Q: The target is a DUF721 domain-containing protein from the Bacteroidota/Chlorobiota group, with this sequence: MIRKENMQSIGDALKQLVQSLGIEKQVEQYKIFDVWNEVVGPQVAKVAQPERIQNGVLIVAVNNAPWRSELTFRKRELLEKIHERTNSASITDIKFR

The starting design is a 93-residue minibinder: SVEEELQATRAELIELLQTKLTAAYKKFREAGAKVAAEGTEEAEEELEEAQGAEERLLKLVYKIMAAFPDIDEMSPAAQIVKLKELMVEVRAQ

A model of the two together, with the target as the first chain:
Amino acid sequence: MIRKENMQSIGDALKQLVQSLGIEKQVEQYKIFDVWNEVVGPQVAKVAQPERIQNGVLIVAVNNAPWRSELTFRKRELLEKIHERTNSASITDIKFR
Amino acid sequence: SVEEELQATRAELIELLQTKLTAAYKKFREAGAKVAAEGTEEAEEELEEAQGAEERLLKLVYKIMAAFPDIDEMSPAAQIVKLKELMVEVRAQ
Repeated sequence: MIRKENMQSIGDALKQLVQSLGIEKQVEQYKIFDVWNEVVGPQVAKVAQPERIQNGVLIVAVNNAPWRSELTFRKRELLEKIHERTNSASITDIKFR
Repeated sequence: SVEEELQATRAELIELLQTKLTAAYKKFREAGAKVAAEGTEEAEEELEEAQGAEERLLKLVYKIMAAFPDIDEMSPAAQIVKLKELMVEVRAQ
């Protein structure tokens, strides 16, 4: 097995690329797409999926009106969980559509 | 050797990502300038398309970064296979 010190890992190389392009913060915002199921639980994940991030606002597609209303009512709770799971406050709002 | 192929594959993926990110940023900047200069509906549609393409690429970049610990623990041969699969995804963007 090749030791990390003797060869640049894909992780180190990609981090350097992201830093050189000045897009670190933009890339980090997409962590929510990996952890979404953990934040909302598998039942909610079946009916609600994050779609994109626009100016710090997470756009979430919800496939039925009752869940859209329920999730909108719980927005603050969900934001707190997102901040905790992503260790970041860069997402400041959620819009359910 | 397998180790040499792994290093070459890593470099190839990074170069591909750099090319795609640079091109996406350039397209986004050019579309924005066109909107500012012309203000047409076509120019705004072009900007929206460029923004969407950049967002899809950034999401893929994060996903690859999040996979690093698992990829680095694979055998060199398995890493090569995984990295080539990722390059197919990147090329599709």

Where do they meet?

A: Mostly along a helical, largely hydrophobic surface. The binder's first helix lies against target Met7, Ile10, Ala13, Leu14, Leu17, Leu21 and Ile23. Its second helix shares part of that patch and also covers target Gly11, Val27, Tyr30, Lys31, Phe33 and Asp34. All the structures and binding outcomes here are predicted, not measured.

Q: With the start as the working design, does I14W plus Y62E weaken binding?

A: Yes, predicted binding is far weaker. Binder Ile14, in the first helix, rests against target Ile10, Ala13 and Leu14, while binder Tyr62, in the second, meets target Val27, Tyr30, Lys31 and Asp34. The variant has no reliable placement. Added bulk or added charge could be responsible, and this design cannot separate them.

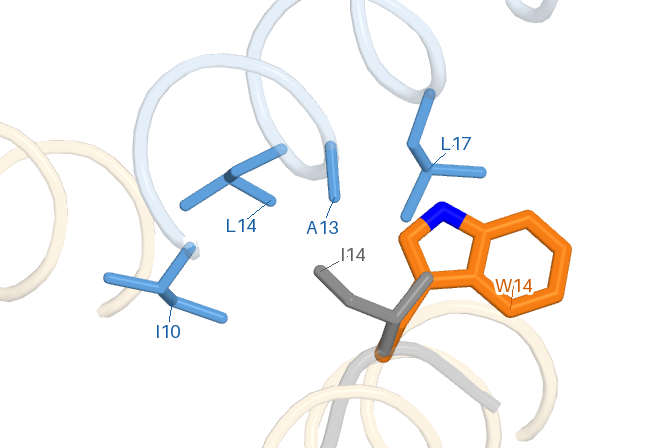
I14W laid onto the earlier design's pose, with the old side chain gray, the new one orange, and target Ile10, Ala13, Leu14 and Leu17 blue. Only one of the repeated predictions is pictured each time, with dashes for its possible hydrogen bonds; the discussion ignores those that don't recur across predictions.

Q: What's the effect of Y62E alone?

A: Negative, in the prediction. The pose is again uncertain. Glutamate probably suits this spot poorly because it replaces a broad ring with a negative charge near target Val27 and Asp34. The loss is smaller than with the pair, suggesting that I14W adds harm of its own.

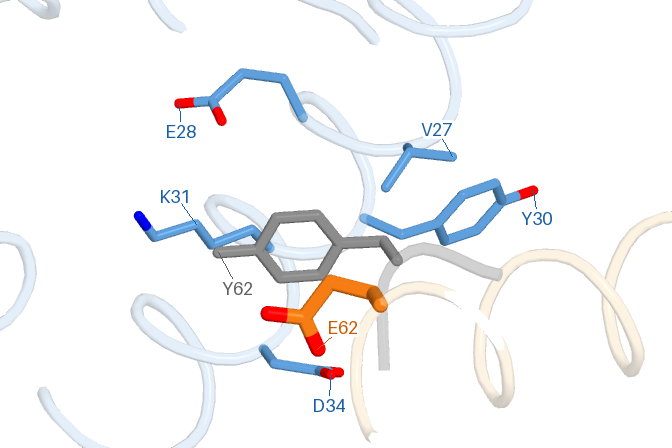
Y62E beside target Val27, Tyr30, Lys31 and Asp34.

Q: Is the V61S variant worth pursuing for binding?

A: No, it is predicted to bind worse. Binder Val61, in the second helix, bridges target Leu14 and Val27. With serine, no convincing complex emerges, plausibly because a small polar group is a poor partner for those hydrophobic side chains.

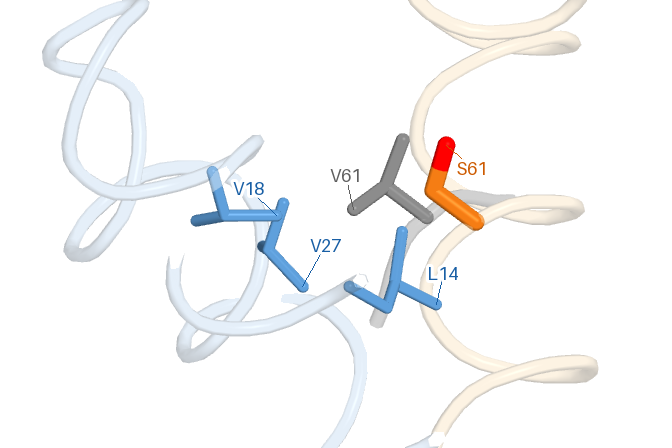
V61S with target Leu14, Val18 and Val27.

Q: Does Q7I together with F68W weaken binding?

A: No, predicted binding looks about the same. At binder position 7, in the first helix, isoleucine touches target Met7 as glutamine does. In the second helix, binder Phe68 covers target Ile10 and Gly11, whereas tryptophan keeps only Gly11. Binder Leu13 also loses target Ile10. Neither substitution is kept.

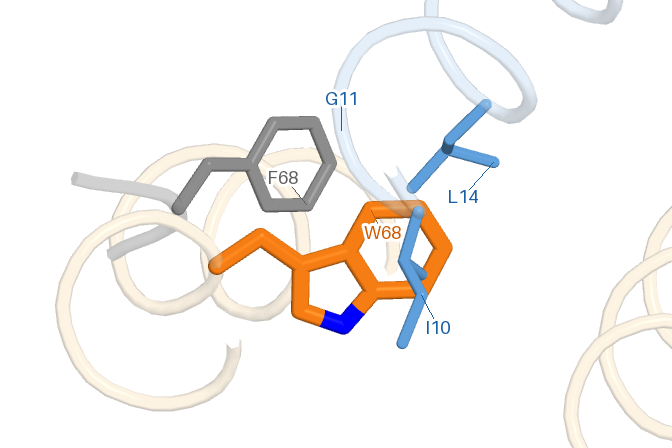
F68W from the paired design, near target Ile10, Gly11 and Leu14.

Q: And the effect of F68W by itself?

A: Neutral, as modelled. Here the tryptophan retains both target Ile10 and Gly11, though binder Val61 loses target Leu14. Glycine's lack of a side chain may leave room for either ring. The working design keeps phenylalanine.

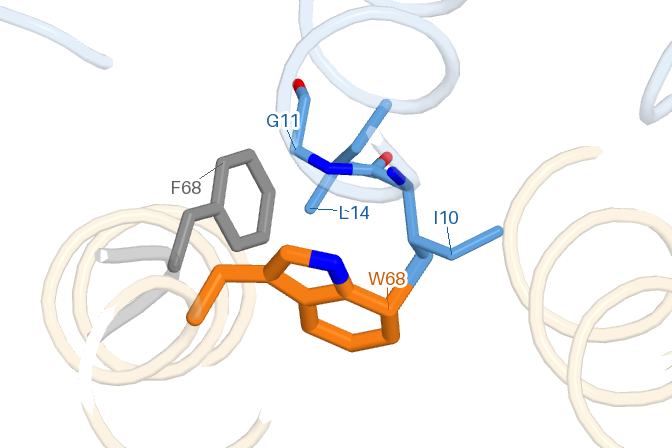
F68W alone, near target Ile10, Gly11 and Leu14.

Q: Is I14F worth pursuing?

A: No, it is expected to bind worse. The original isoleucine fits among target Ile10, Ala13 and Leu14, but the phenylalanine variant cannot be placed with confidence. Together with the tryptophan result, this suggests that a rigid aromatic ring is too bulky here.

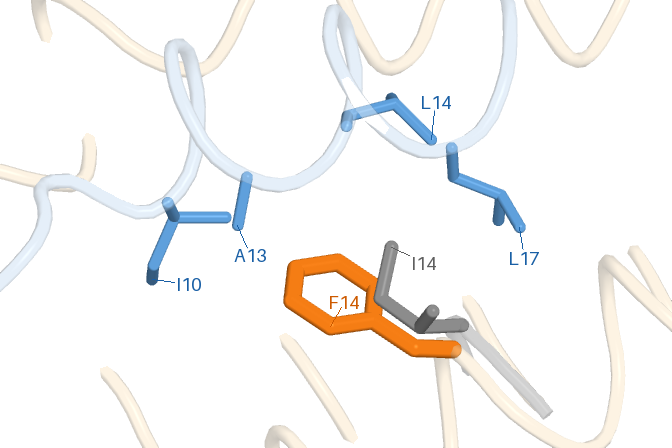
I14F among target Ile10, Ala13, Leu14 and Leu17.

Q: Does T22I weaken binding?

A: Yes, the prediction says it does. Binder Thr22, in the first helix, only grazes target Leu21, yet isoleucine leaves the pose unresolved. So marginal a contact doesn't explain the loss.

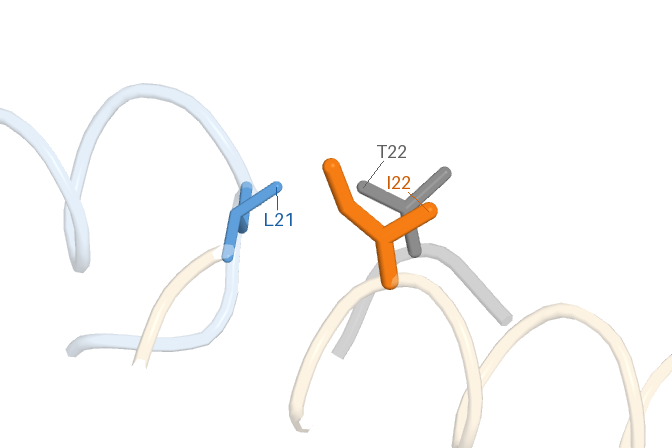
T22I next to target Leu21.

Q: What does I14L do to binding?

A: Little, by prediction. Leucine meets target Ile10, Ala13 and Leu14 just as isoleucine does, although binder Leu13 loses target Ile10 and binder Val61 loses target Leu14. The position seems to accept aliphatic side chains of this size. Isoleucine stays.

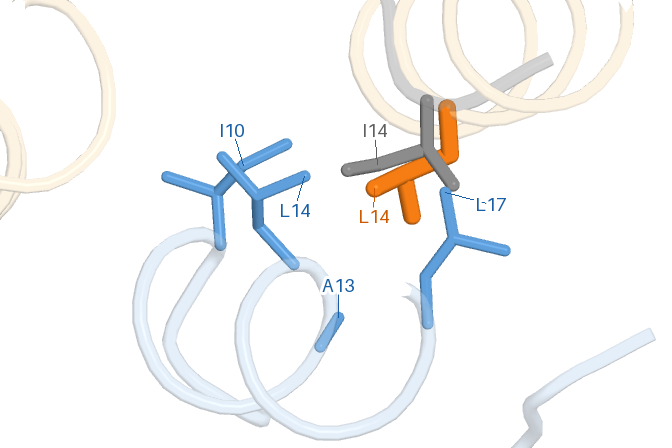
I14L among target Ile10, Ala13, Leu14 and Leu17.

Q: Is a design with L17I and Q18I worth pursuing?

A: No, its computed binding is far worse. In the first helix, binder Leu17 brushes target Leu14 and Leu17, and binder Gln18 leans on target Leu17. The variant finds no dependable pose. Adjacent isoleucines, which branch close to the backbone, may fit this turn badly, but neither can be blamed alone.

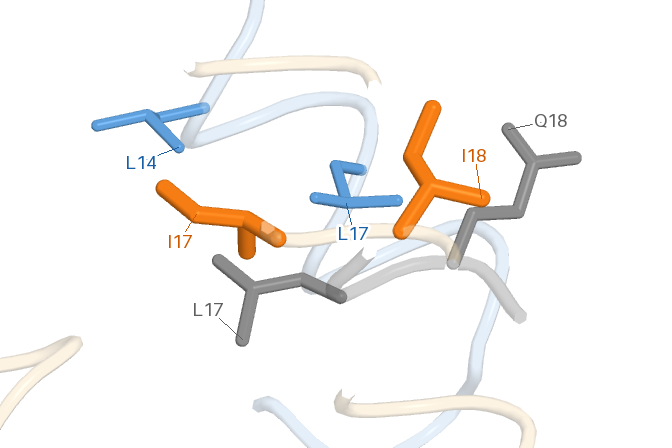
L17I and Q18I opposite target Leu14 and Leu17.

Q: Does Y62I weaken binding?

A: No, binding looks unaffected in the model. Isoleucine keeps tyrosine's contacts with target Val27, Tyr30, Lys31 and Asp34. Binder Glu55 gains a hydrogen bond to target Tyr30, while binder Leu21 loses target Ile23 and binder Val61 loses target Leu14 and Val27. Given the glutamate result, nonpolar surface seems to matter more here than the ring itself. The substitution is not carried forward.

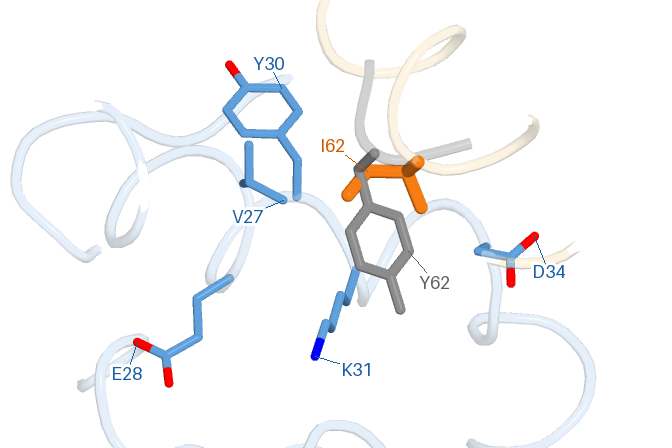
Y62I beside target Val27, Tyr30, Lys31 and Asp34.

Q: What's the effect of M65L?

A: Neutral, as computed. Binder Met65, in the second helix, sits against target Leu14. Leucine preserves that hydrophobic contact and also reaches target Lys15, with no evident benefit, so methionine remains.

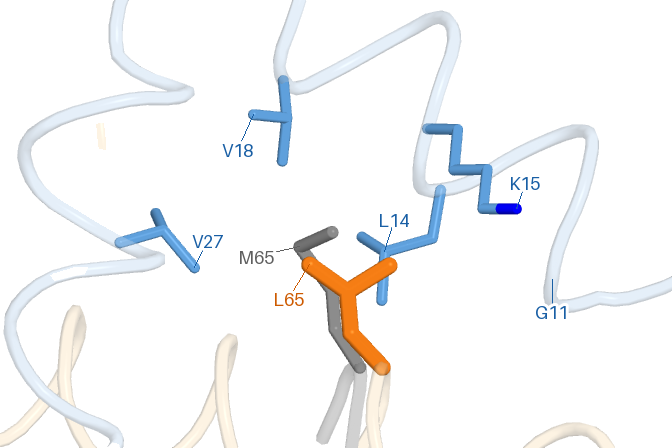
M65L with target Gly11, Leu14, Lys15, Val18 and Val27.

Q: Is Q7V worth pursuing for binding?

A: No, predicted binding is worse. Binder Gln7 lies against target Met7, and with valine the complex becomes uncertain. Since isoleucine is tolerated here alongside F68W, lost polarity is an unlikely cause. Valine may simply be too short.

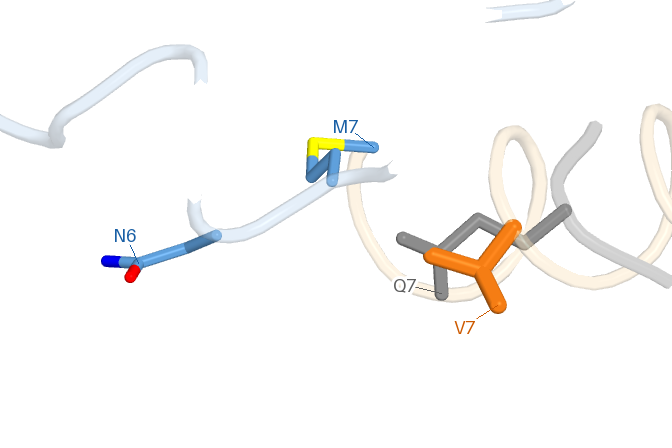
Q7V near target Asn6 and Met7.

Q: Does K59H weaken binding?

A: No, it is predicted to strengthen it greatly. Binder Lys59, in the second helix, contacts target Tyr30 and Phe33, and histidine has the same partners, so the contacts alone don't explain the gain. A compact ring may settle against those aromatics better than a flexible, charged chain. K59H enters the working design.

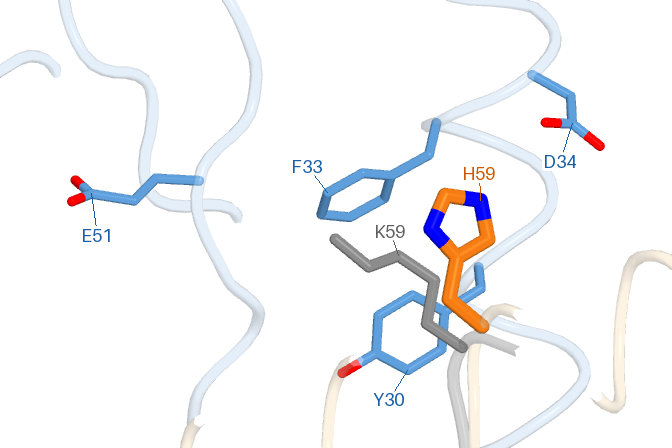
K59H with target Tyr30, Phe33, Asp34 and Glu51.

Q: On that background, what's the effect of V61F plus Y62Q?

A: Strongly negative, in the prediction. Binder Val61 touches target Leu14 and Val27, and binder Tyr62 now touches target Val27, Tyr30 and Lys31. The variant has no trustworthy pose. Phenylalanine may crowd the first site while glutamine removes nonpolar surface from the second, but their shares are unknown.

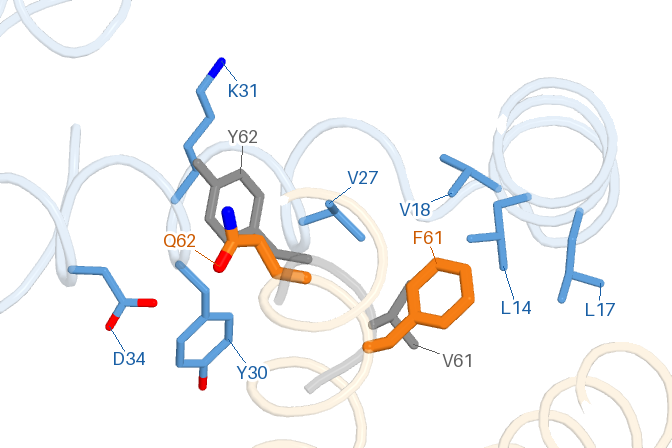
V61F and Y62Q facing target Leu14, Val27, Tyr30 and Lys31.

Q: Is the D72T variant worth pursuing?

A: No, it is modelled as binding far worse. Binder Asp72, in the second helix, only skims target Ser9, Ile10 and Gly11, yet the threonine variant cannot be placed reliably. Aspartate might complement backbone amides near the start of the target's helix, though these faint contacts don't establish that.

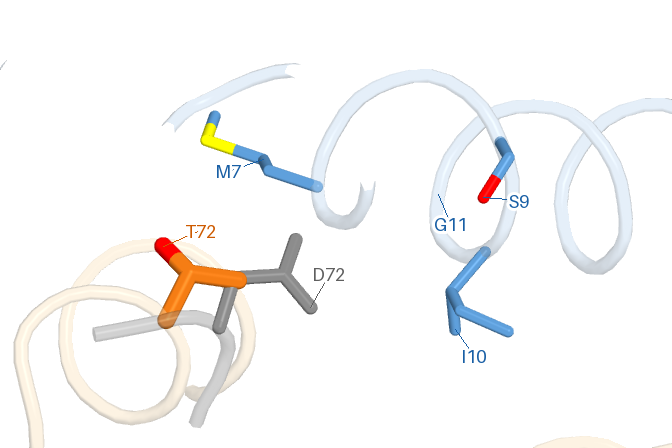
D72T near target Met7, Ser9, Ile10 and Gly11.

Q: Does combining R10I with G52I weaken binding?

A: No, predicted binding improves. Binder Arg10, in the first helix, hydrogen-bonds to the backbone of target Gln8 and touches target Ile10. Isoleucine keeps the latter contact, and binder Gln7 takes up the backbone bond. In the second helix, binder Gly52 has no steady partner, while isoleucine there just reaches target Arg52. Binder Ile14 also gains target Leu17, as binder Leu17 loses target Leu14. Better hydrophobic packing or a steadier helix could contribute, but neither substitution is isolated. Both join the working design.

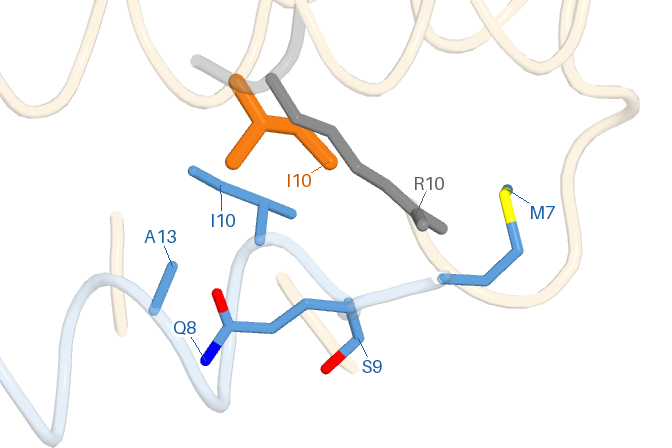
R10I with target Met7, Gln8, Ser9, Ile10 and Ala13.

Q: What's the effect of following that with I10L?

A: Neutral, by prediction. Leucine keeps the contact with target Ile10 and adds target Ala13. Either aliphatic side chain appears adequate, and the working design retains isoleucine.

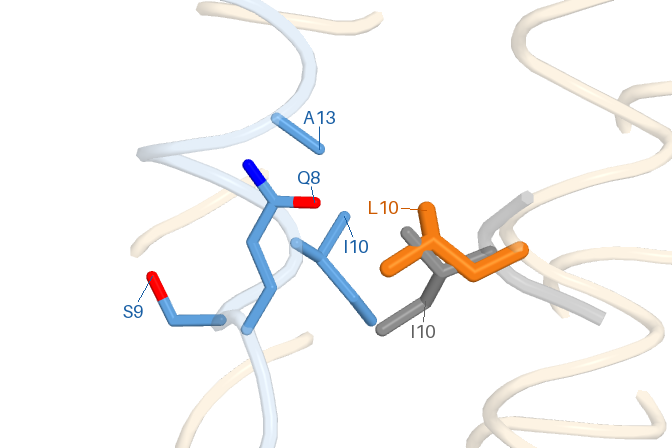
I10L with target Gln8, Ser9, Ile10 and Ala13.

Q: Is L17V worth pursuing?

A: Not for binding, which is predicted to be about unchanged. Binder Leu17 lightly touches target Leu14 and Leu17, whereas valine sits against target Leu17. Binder Leu58 meanwhile loses target Ile23. A smaller side chain seems tolerable here, but it is not adopted.

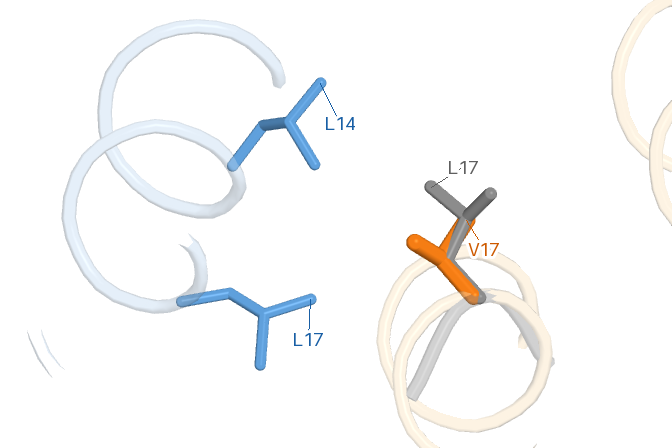
L17V opposite target Leu14 and Leu17.

Q: Does E55A weaken binding?

A: No, computed binding is far stronger. Binder Glu55, in the second helix, forms a salt bridge with target Arg52. Alanine gives up that bridge but nestles against target Tyr30 and Arg52. Binder Gln51 gains contact with target Arg52, and binder Glu48 gains a salt bridge to target Arg97, although it also nears the like-charged target Glu51. Binder Leu58 loses target Ile23. The small side chain may let the helix settle closer to the target's strands. E55A is kept.

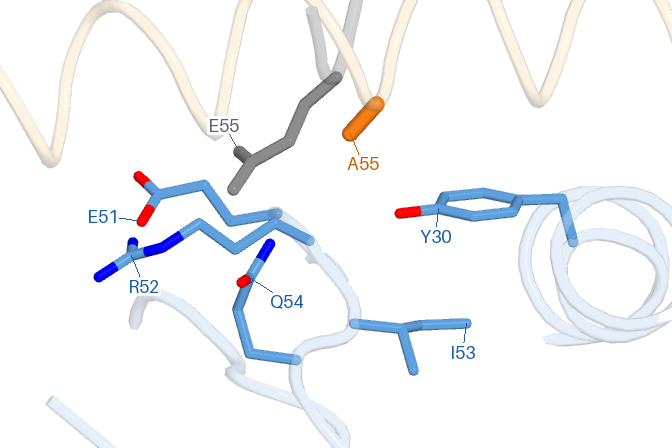
E55A beside target Tyr30, Glu51, Arg52 and Gln54.

Q: Which design is best overall?

A: The one carrying R10I, G52I, E55A and K59H. It has a confidently modelled interface and is predicted to bind far better than the start. Its sequence is: SVEEELQATIAELIELLQTKLTAAYKKFREAGAKVAAEGTEEAEEELEEAQIAEARLLHLVYKIMAAFPDIDEMSPAAQIVKLKELMVEVRAQ

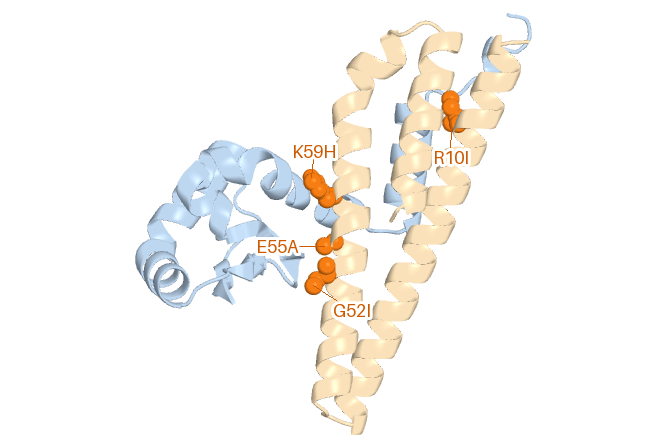
The whole final complex, with the target pale blue, the binder pale orange, and the side chains changed by R10I, G52I, E55A and K59H as orange spheres.

Q: What does this target want from a binder?

A: The predictions favor a closely fitted hydrophobic face. Binder Ile10, Ile14, Leu21, Val61, Ile64, Met65 and Phe68 cover the target's helical surface from Ile10 to Val27. On the binder, isoleucine or leucine serves at positions 10 and 14, valine at 61, tyrosine or isoleucine at 62, methionine or leucine at 65, and phenylalanine or tryptophan at 68.

The largest predicted gains lie around target Tyr30. They favor alanine at binder position 55 and histidine at 59, which in the final model also hydrogen-bonds to target Asp34. Polar contacts flank this core: binder Gln7 bonds to the backbone of target Gln8, binder Glu48 pairs with target Arg52 and Arg97, and binder Gln51 bonds to target Arg52 and Gln54.

The predictions disfavor aromatic rings at binder position 14, serine at 61, glutamate at 62 and valine at 7, as well as L17I with Q18I and V61F with Y62Q. They also favor keeping binder Thr22 and Asp72, whose replacements fare poorly even though these residues hardly reach the target.